Client: What surface does this minibinder cover on 2-amino-4-hydroxy-6-hydroxymethyldihydropteridine diphosphokinase from Gammaproteobacteria?

The target sequence is MIVYLGVGSNIDADHHINIAKQAIQTYYPSSQFSRTFESEAVGFVGDNFLNLVAEIETSTPLEQLIEDIKHLEDQLGRVRGGEKFSSRTIDIDILLYGDLICEKPIVLPRDEILENAYVLWPLSEMRPLLKVPGSNQTYSQKWQAFNKDSQKIVPLDKNG

The 64-residue starting binder is SKYTLRDVRRDAGARARARSVFDALVRRYENGEPTERVAHDIEIFGNIFLFFARRIAVRAAALQ

Folding the sequences together gives this model.
């Protein structure tokens, strides 16, 4: 099963993104990562977010994968003393589980994919021919139609 | 759903990759990174390792 994960952080974000990628690669060795994108915090004043999309391959059933990803998120977001610092330290969301469309145990495809540039751009760039489940349109076509002025986002430049 | 030789090889691969992460953490400490940050990351990766290791052990026991 090919699965897409959204990964984001706005607290020590470069570090948290790096350890998240290391953890994902350890347990999902076929994983591939989009470029990392930087966007402004929406709806509050704070540090910018870093976001990327990860593609993984797994035979894990969806219900168990939810538990596994939640565990990764909880651990990777911990600060001194084992407590999670905040929900924005690291977020890891299941975006797609193959072409599955469902409302339970979680809503798939995840609504944020088509609503947020910080998901749609990395996904569409990584897999431009991937179709929206239940649709003839690709995520690249959705990105081309997206109102890019509505959200400020840029890819990170790793080489200066 | 049978625990197979393919599953054994995959799990061995995961253990080797996890060991490599811990080796890298030790090198970060030796290279002078703050002790608290390195210790924190060791705890994180250790807890993740134990989580996946327990799942593998339960699944293997259930199939025997």

Consultant: It covers a mostly helical patch and adjoining loops, using its second helix and part of its first. All structures and outcomes here are computed rather than measured, so real binding may differ.

Client: Binder Ala14, in the first helix, grazes target Thr26 and Tyr27. Is the mutant with tyrosine in place of Ala14 a poorer binder than the start?

Consultant: Yes, it is predicted to be poorer, and it has no reliable pose. There may be too little room for a ring. The start remains the incumbent, the best design so far and the basis for the next edit.

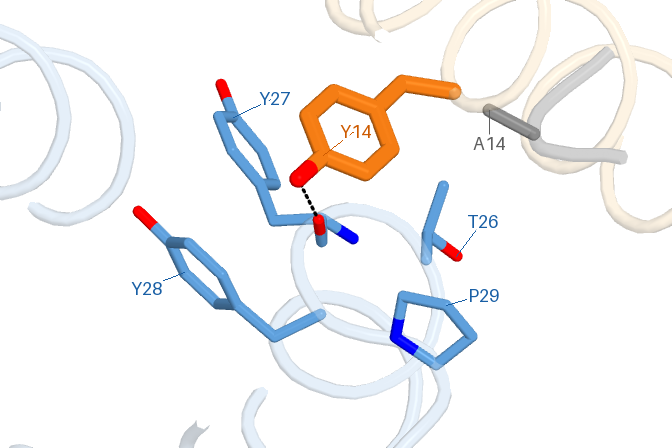
Tyrosine (orange) in place of binder Ala14 (gray), with target Thr26, Tyr27, Tyr28 and Pro29 in blue. The close-ups each come from a single predicted structure, whose polar contacts are dashed; the description keeps to bonds found in a majority of the models.

Client: Nearby, binder Arg17 hydrogen-bonds to the backbone of target Thr26 and rests against Thr26 and Pro29. Can I order leucine in its place without worrying about losing binding?

Consultant: No, predicted binding drops. The pose is uncertain, but leucine's side chain cannot donate that hydrogen bond, which may account for the loss.

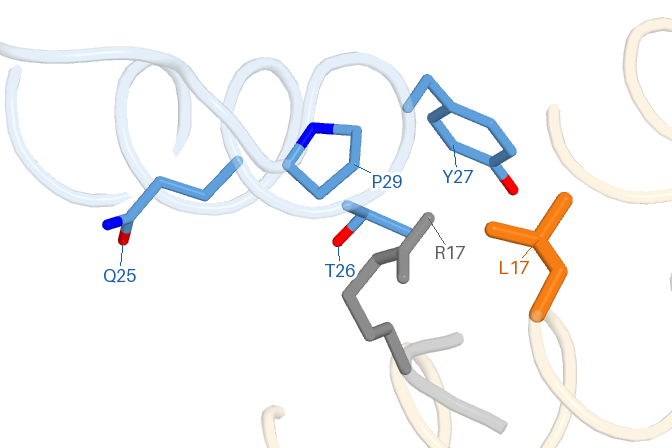
Leucine in place of Arg17, overlaid on the earlier pose beside target Thr26 and Pro29.

Client: Binder Ile48, in the second helix, sits against target Tyr27, Leu72, Gln75 and Leu76. Tell me whether tryptophan in its place gains or loses affinity.

Consultant: It loses a great deal of predicted affinity, and no dependable pose emerges. The double ring is probably too bulky for this space between target helices.

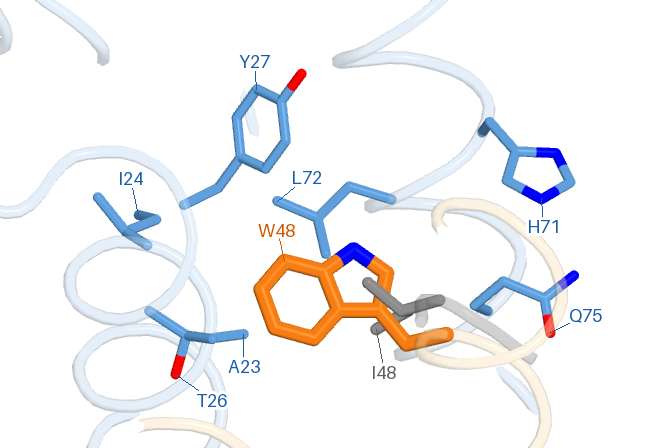
Tryptophan in place of Ile48, near target Ala23, Tyr27, Leu72 and Gln75.

Client: Binder Ala39, in the second helix, makes no consistent target contact. Tighter or looser with lysine in its place?

Consultant: Much tighter in the prediction, so this becomes the incumbent. Lysine makes no consistent contact either. Binder Asp41 gains target Ile19, while binder Asn47 eases off target Gln75 and binder Ile48 off target Leu72 and Leu76. These contacts don't explain the gain.

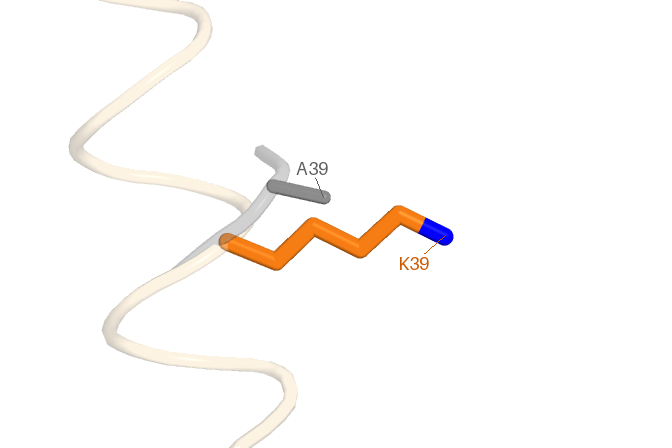
Lysine in place of Ala39, with no target residue close enough to draw.

Client: Binder Ile44, in the second helix, now leans on target Leu76. What does valine in its place do to binding?

Consultant: Nothing notable; modelled binding holds steady, and the incumbent keeps isoleucine. Valine reaches target Gln75 and Leu76, and binder Asn47 regains Gln75. A slightly smaller branched hydrophobe apparently does the same job.

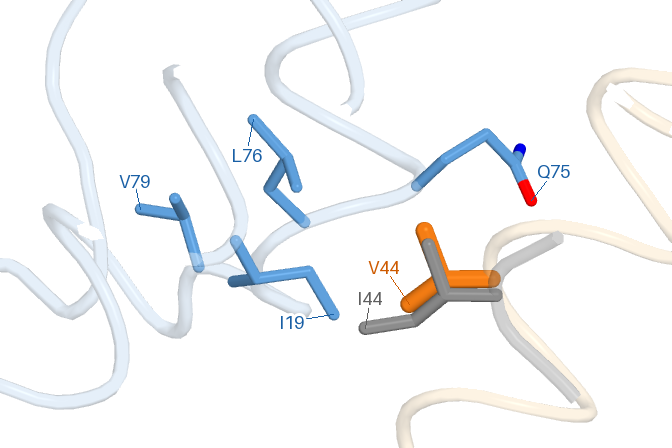
Valine in place of Ile44, near target Ile19, Gln75, Leu76 and Val79.

Client: On that helix, binder His40 touches target Val79, and binder Phe51 touches target His71. Is the mutant with serine in place of His40 and asparagine in place of Phe51 a poorer binder?

Consultant: Yes, it is expected to be poorer. Ser40 only skims target Val79, Asn51 skims target His71 and Gln75, and binder Arg55 loses its salt bridge to target Asp68. Both edits remove a ring, and either could be responsible.

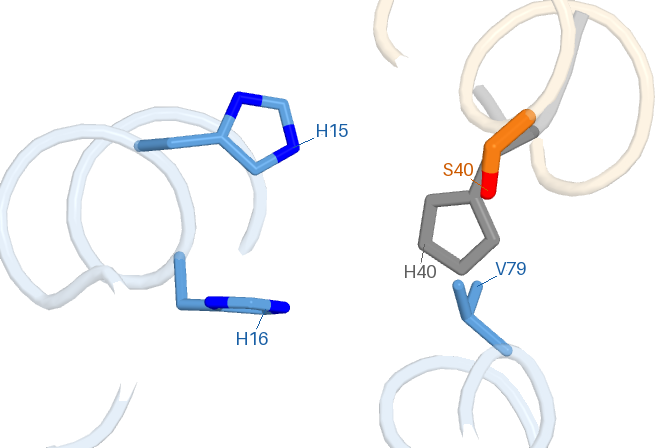
Serine in place of His40, near target His15, His16 and Val79.

Client: Can I safely order just isoleucine in place of Phe51, the ring against target His71?

Consultant: No, binding is predicted to fall sharply. Isoleucine only brushes target Tyr27, His71 and Gln75, and binder Arg55 again loses its salt bridge. Hydrophobicity alone seems insufficient; the ring's reach and flat face may hold this end in position.

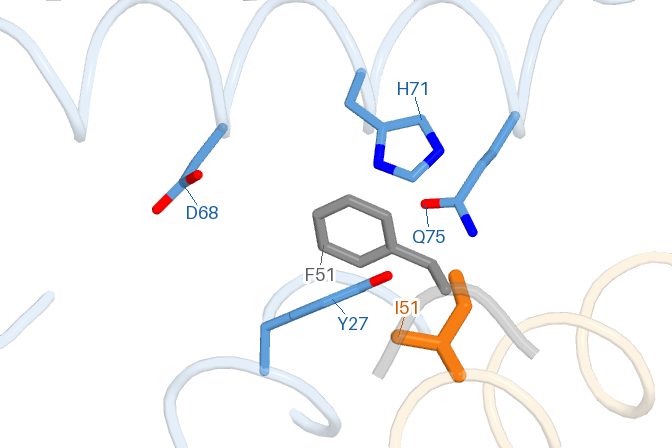
Isoleucine in place of Phe51, near target Tyr27, Asp68, His71 and Gln75.

Client: Binder Asn47, in the second helix, lightly touches target Gln75. Tell me whether aspartate in its place gains or loses affinity.

Consultant: It gains predicted affinity and joins Lys39 in the incumbent. Its own contact with Gln75 stays marginal, but binder Ile48 now meets target Ala23, and binder Phe51 meets target Tyr27. The benefit may come indirectly, through better seating of those neighbours.

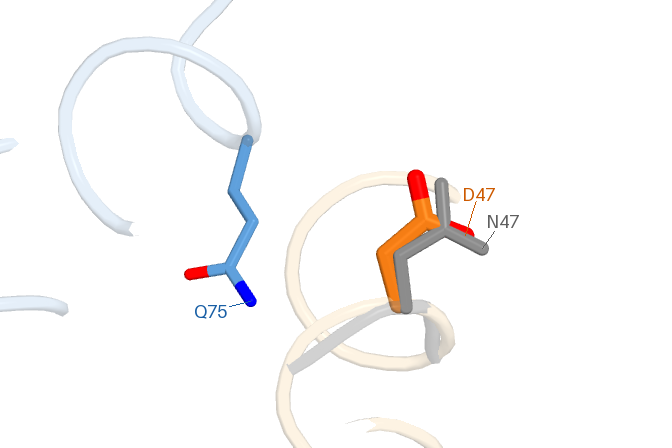
Aspartate in place of Asn47, beside target Gln75.

Client: Binder Ala14 grazes target Thr26, while binder Arg17 bonds to that residue's backbone and touches target Pro29. Tighter or looser with leucine in place of Ala14 and lysine in place of Arg17?

Consultant: Far looser, by prediction, with no trustworthy pose. Leucine may crowd the interface, or lysine may miss arginine's hydrogen bond; this mutant cannot separate the two.

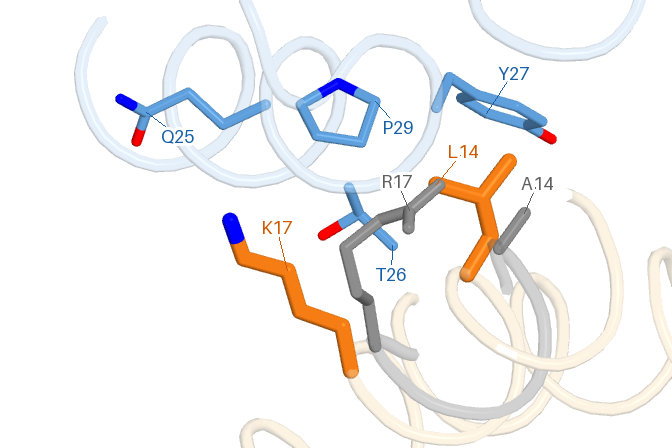
Lysine in place of Arg17 and leucine in place of Ala14, near target Thr26, Tyr27 and Pro29.

Client: Binder Ile48 now nestles against target Ala23, Tyr27 and Gln75. What does methionine in its place do?

Consultant: It weakens computed binding. Methionine keeps target Ala23 and Tyr27 but trades Gln75 for Thr26, and binder Phe51 loses Tyr27. A flexible, unbranched chain probably fits less snugly than isoleucine.

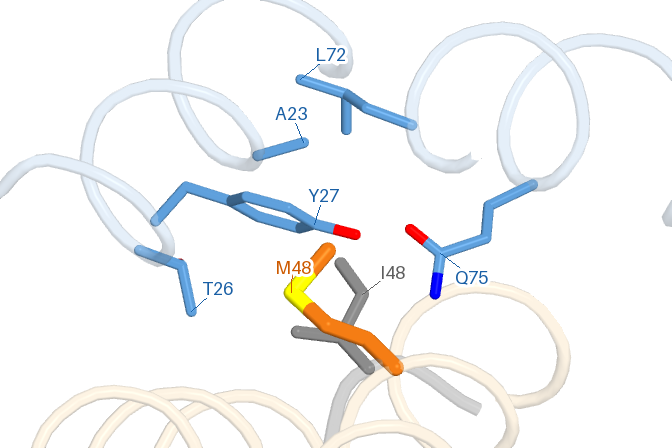
Methionine in place of Ile48, near target Ala23, Thr26, Tyr27 and Gln75.

Client: In the incumbent, Ile44 has only glancing contact with target Ile19, Gln75 and Leu76. Does tryptophan in its place make a poorer binder?

Consultant: Yes, a far poorer one in the prediction, and its placement is uncertain. Light contact need not mean spare room: a site that accepts isoleucine or valine may be too cramped for tryptophan.

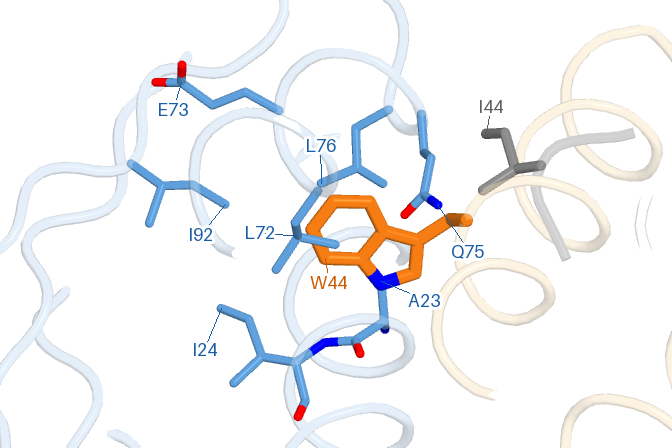
Tryptophan in place of Ile44, overlaid on the earlier pose near target Leu72, Gln75 and Leu76.

Client: Binder Asp41, in the second helix, hydrogen-bonds to target His15 and touches Ile19. Can I order tyrosine in its place without losing binding?

Consultant: No, expect binding to drop. Tyrosine lies against target His15, Ile19 and Gln22 and bonds to the Ile19 backbone. Other contacts appear too, including a salt bridge from binder Arg37 to target Asp14, although binder Ile48 loses target Gln75. Perhaps the additions cannot make up for aspartate's pairing with histidine.

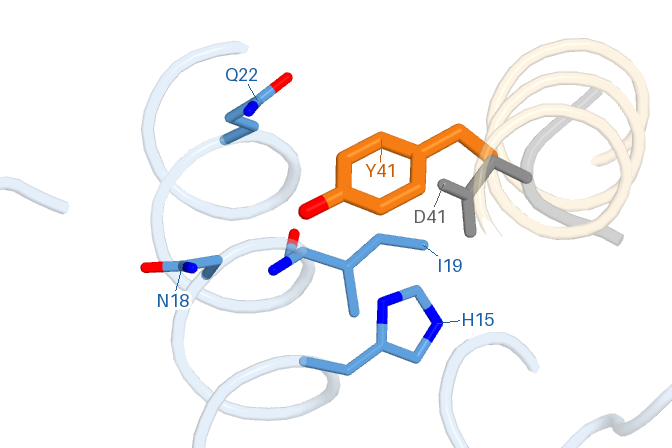
Tyrosine in place of Asp41, near target His15, Asn18, Ile19 and Gln22.

Client: Back to binder Ile48, against target Ala23, Tyr27 and Gln75. Tell me whether glutamate in its place gains or loses affinity.

Consultant: Predicted affinity falls steeply, and the pose is unresolved. Burying a charge on this largely nonpolar patch probably strips away water without compensation.

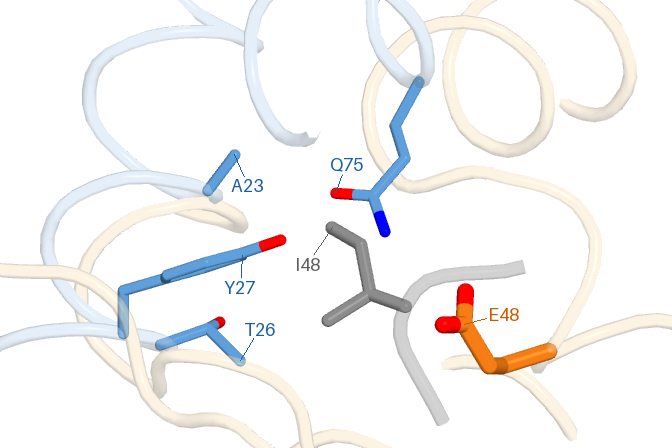
Glutamate in place of Ile48, overlaid on the earlier pose near target Ala23, Tyr27 and Gln75.

Client: Binder Ala18, in the first helix, skims target Thr26, and binder Phe52, in the second, rests on target Tyr27. Tighter or looser with valine in place of Ala18 and isoleucine in place of Phe52?

Consultant: Much looser as modelled, without a reliable pose. Crowding by valine and loss of aromatic packing are both plausible, but neither edit is isolated.

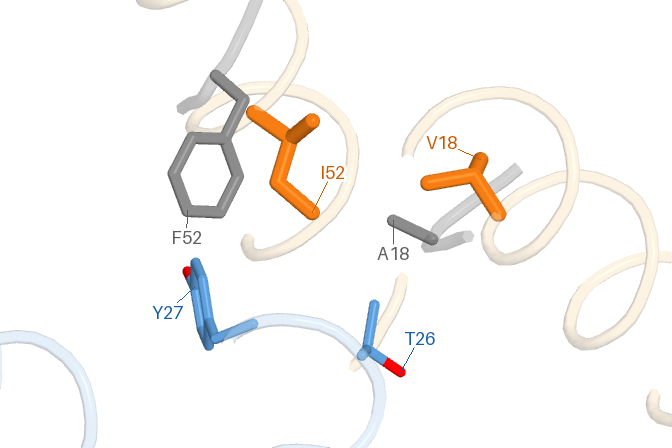
Isoleucine in place of Phe52 and valine in place of Ala18, near target Thr26 and Tyr27.

Client: What does leucine in place of Ala14 do alone, where alanine just grazes target Thr26?

Consultant: It greatly weakens predicted binding and leaves no convincing pose, so it is harmful even with binder Arg17 intact. Together with the tyrosine mutant, this suggests position 14 needs to stay small.

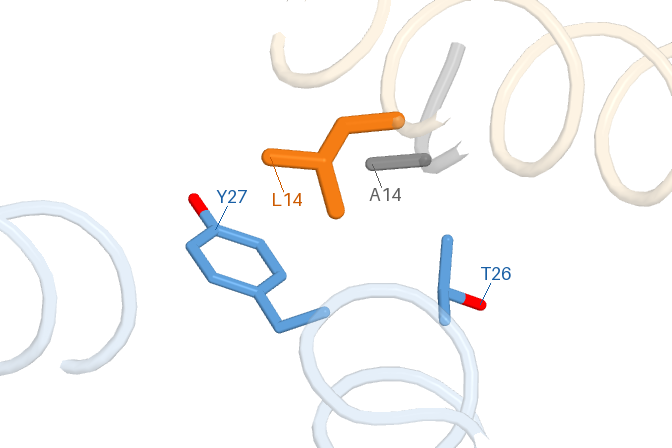
Leucine in place of Ala14, near target Thr26 and Tyr27.

Client: Binder Arg6, in the first helix, brushes target Ser59, and binder Asp47 brushes target Gln75. Is the mutant with glutamate in place of Arg6 and glutamine in place of Asp47 a poorer binder?

Consultant: No, it is predicted to be better, and both edits enter the incumbent. Glu6 has no persistent contact and Gln47 still only skims Gln75, but binder Ile44 settles against target Gln75 and Leu76. That packing may help, though neither edit can take the credit alone.

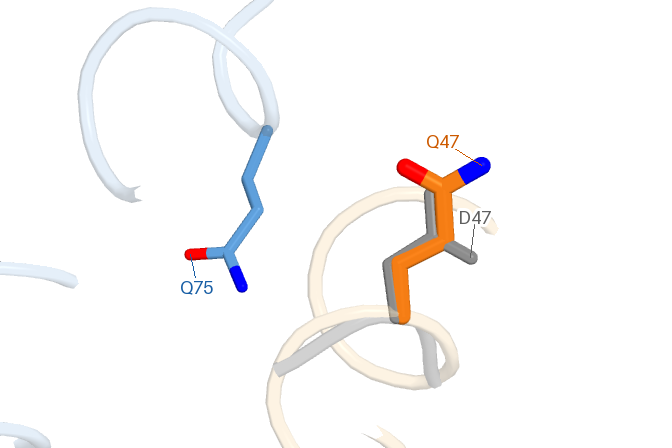
Glutamine in place of Asp47, beside target Gln75.

Client: With Ile44 on target Gln75 and Leu76, its binder neighbour Phe45 covers target Ile19, Gln22 and Ala23. Can I order threonine in place of Ile44 and leucine in place of Phe45 without worry?

Consultant: No, a large loss of binding is predicted. Threonine keeps only target Leu76, leucine keeps target Ile19 and Ala23, and the binder shifts. Its Ile48 slides from target Ala23 and Tyr27 toward Leu72 and Leu76, and Tyr27 meets binder Ala14 while losing Phe51. Added polarity at 44 or the missing ring at 45 could be the cause.

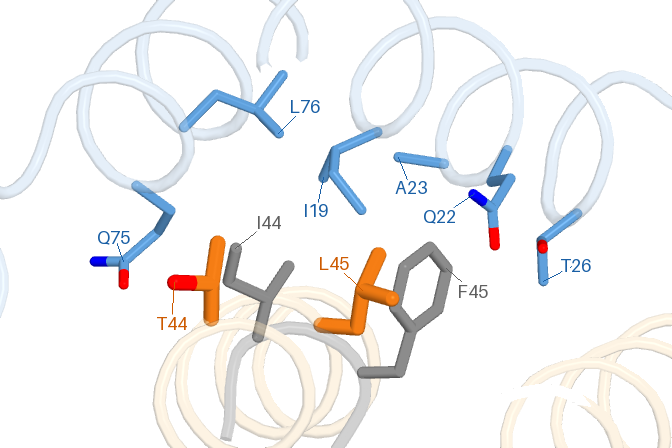
Leucine in place of Phe45 and threonine in place of Ile44, near target Ile19, Ala23, Gln75 and Leu76.

Client: Binder His40 now has no stable contact, while binder Phe45 covers target Ile19, Gln22 and Ala23. Tell me whether arginine in place of His40 with valine in place of Phe45 gains or loses affinity.

Consultant: It loses heavily in computed affinity. Arginine bonds to the backbone of target Arg78, but valine scarcely reaches target Ile19. Losing the ring is the likelier cause, although Phe45 is never edited alone.

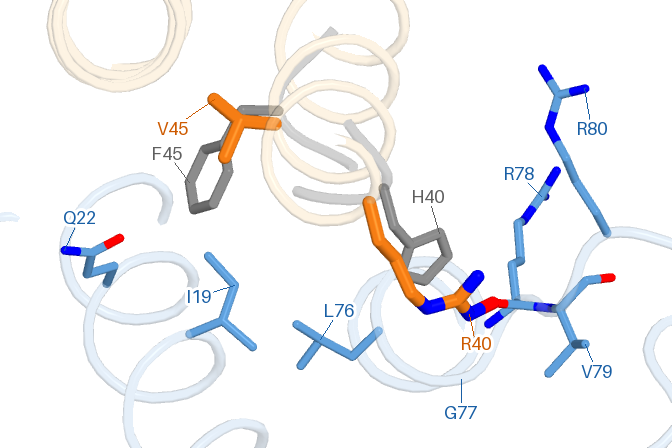
Valine in place of Phe45 and arginine in place of His40, near target Ile19, Gln22, Arg78 and Val79.

Client: This incumbent's Ile48 still touches target Ala23, Tyr27 and Gln75. Tighter or looser with tryptophan in its place on this background?

Consultant: Far looser again, by prediction. This time there is a pose, with tryptophan against target Ala23 and Leu72. Binder Ile44 loses target Gln75 and binder Phe51 loses target Tyr27, suggesting that the bulk pries its neighbours away.

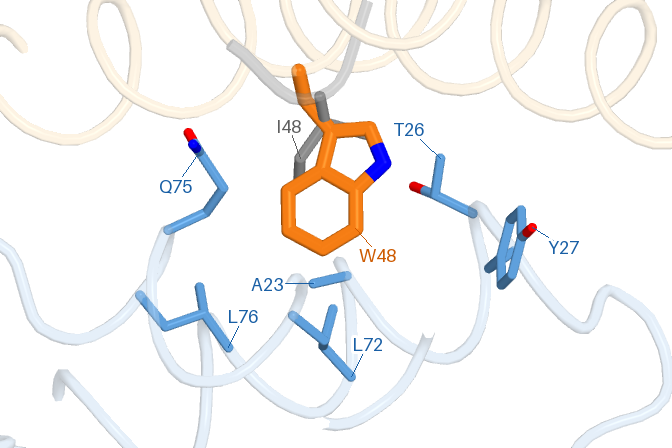
Tryptophan in place of Ile48, near target Ala23, Tyr27, Leu72 and Leu76.

Client: Which design is best overall?

Consultant: The incumbent carrying Glu6, Lys39 and Gln47, which is predicted to bind far better than the start, with a confidently modelled interface.

Its sequence is SKYTLEDVRRDAGARARARSVFDALVRRYENGEPTERVKHDIEIFGQIFLFFARRIAVRAAALQ

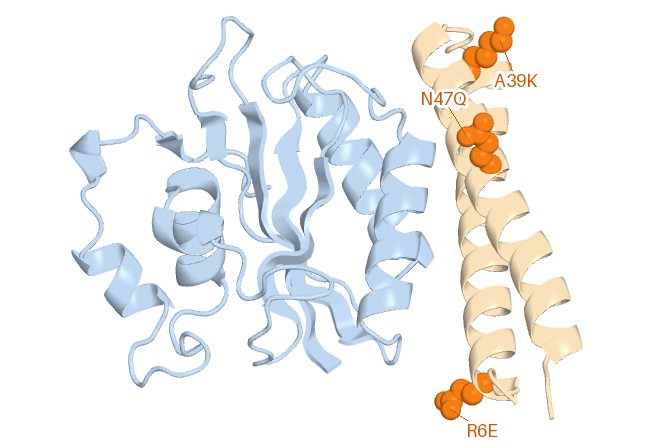
The whole final complex, with the target pale blue, the binder pale orange and side chains that differ from the start as orange spheres.

Client: So what does this target want from a binder?

Consultant: The predictions favor a closely fitted hydrophobic face on the second helix. That means isoleucine at 48 against target Ala23, Tyr27 and Gln75, isoleucine or valine at 44 against target Gln75 and Leu76, and phenylalanine at 51 against target Tyr27 and His71. They also favor keeping binder Phe45 and Phe52, though that evidence comes from paired edits.

Polar contacts surround this face. Binder Arg17 bonds to the backbone of target Thr26, and binder Asp41 to target His15. Binder Arg37 and Arg55, neither of them edited, form salt bridges with target Asp12 and Asp68, respectively. Binder Lys39 and the Glu6 and Gln47 pair are favored despite little direct contact.

The predictions argue against bulk at 14, leucine at 17, tyrosine at 41, tryptophan at 44 or 48, methionine or glutamate at 48, and smaller side chains in place of the interface phenylalanines.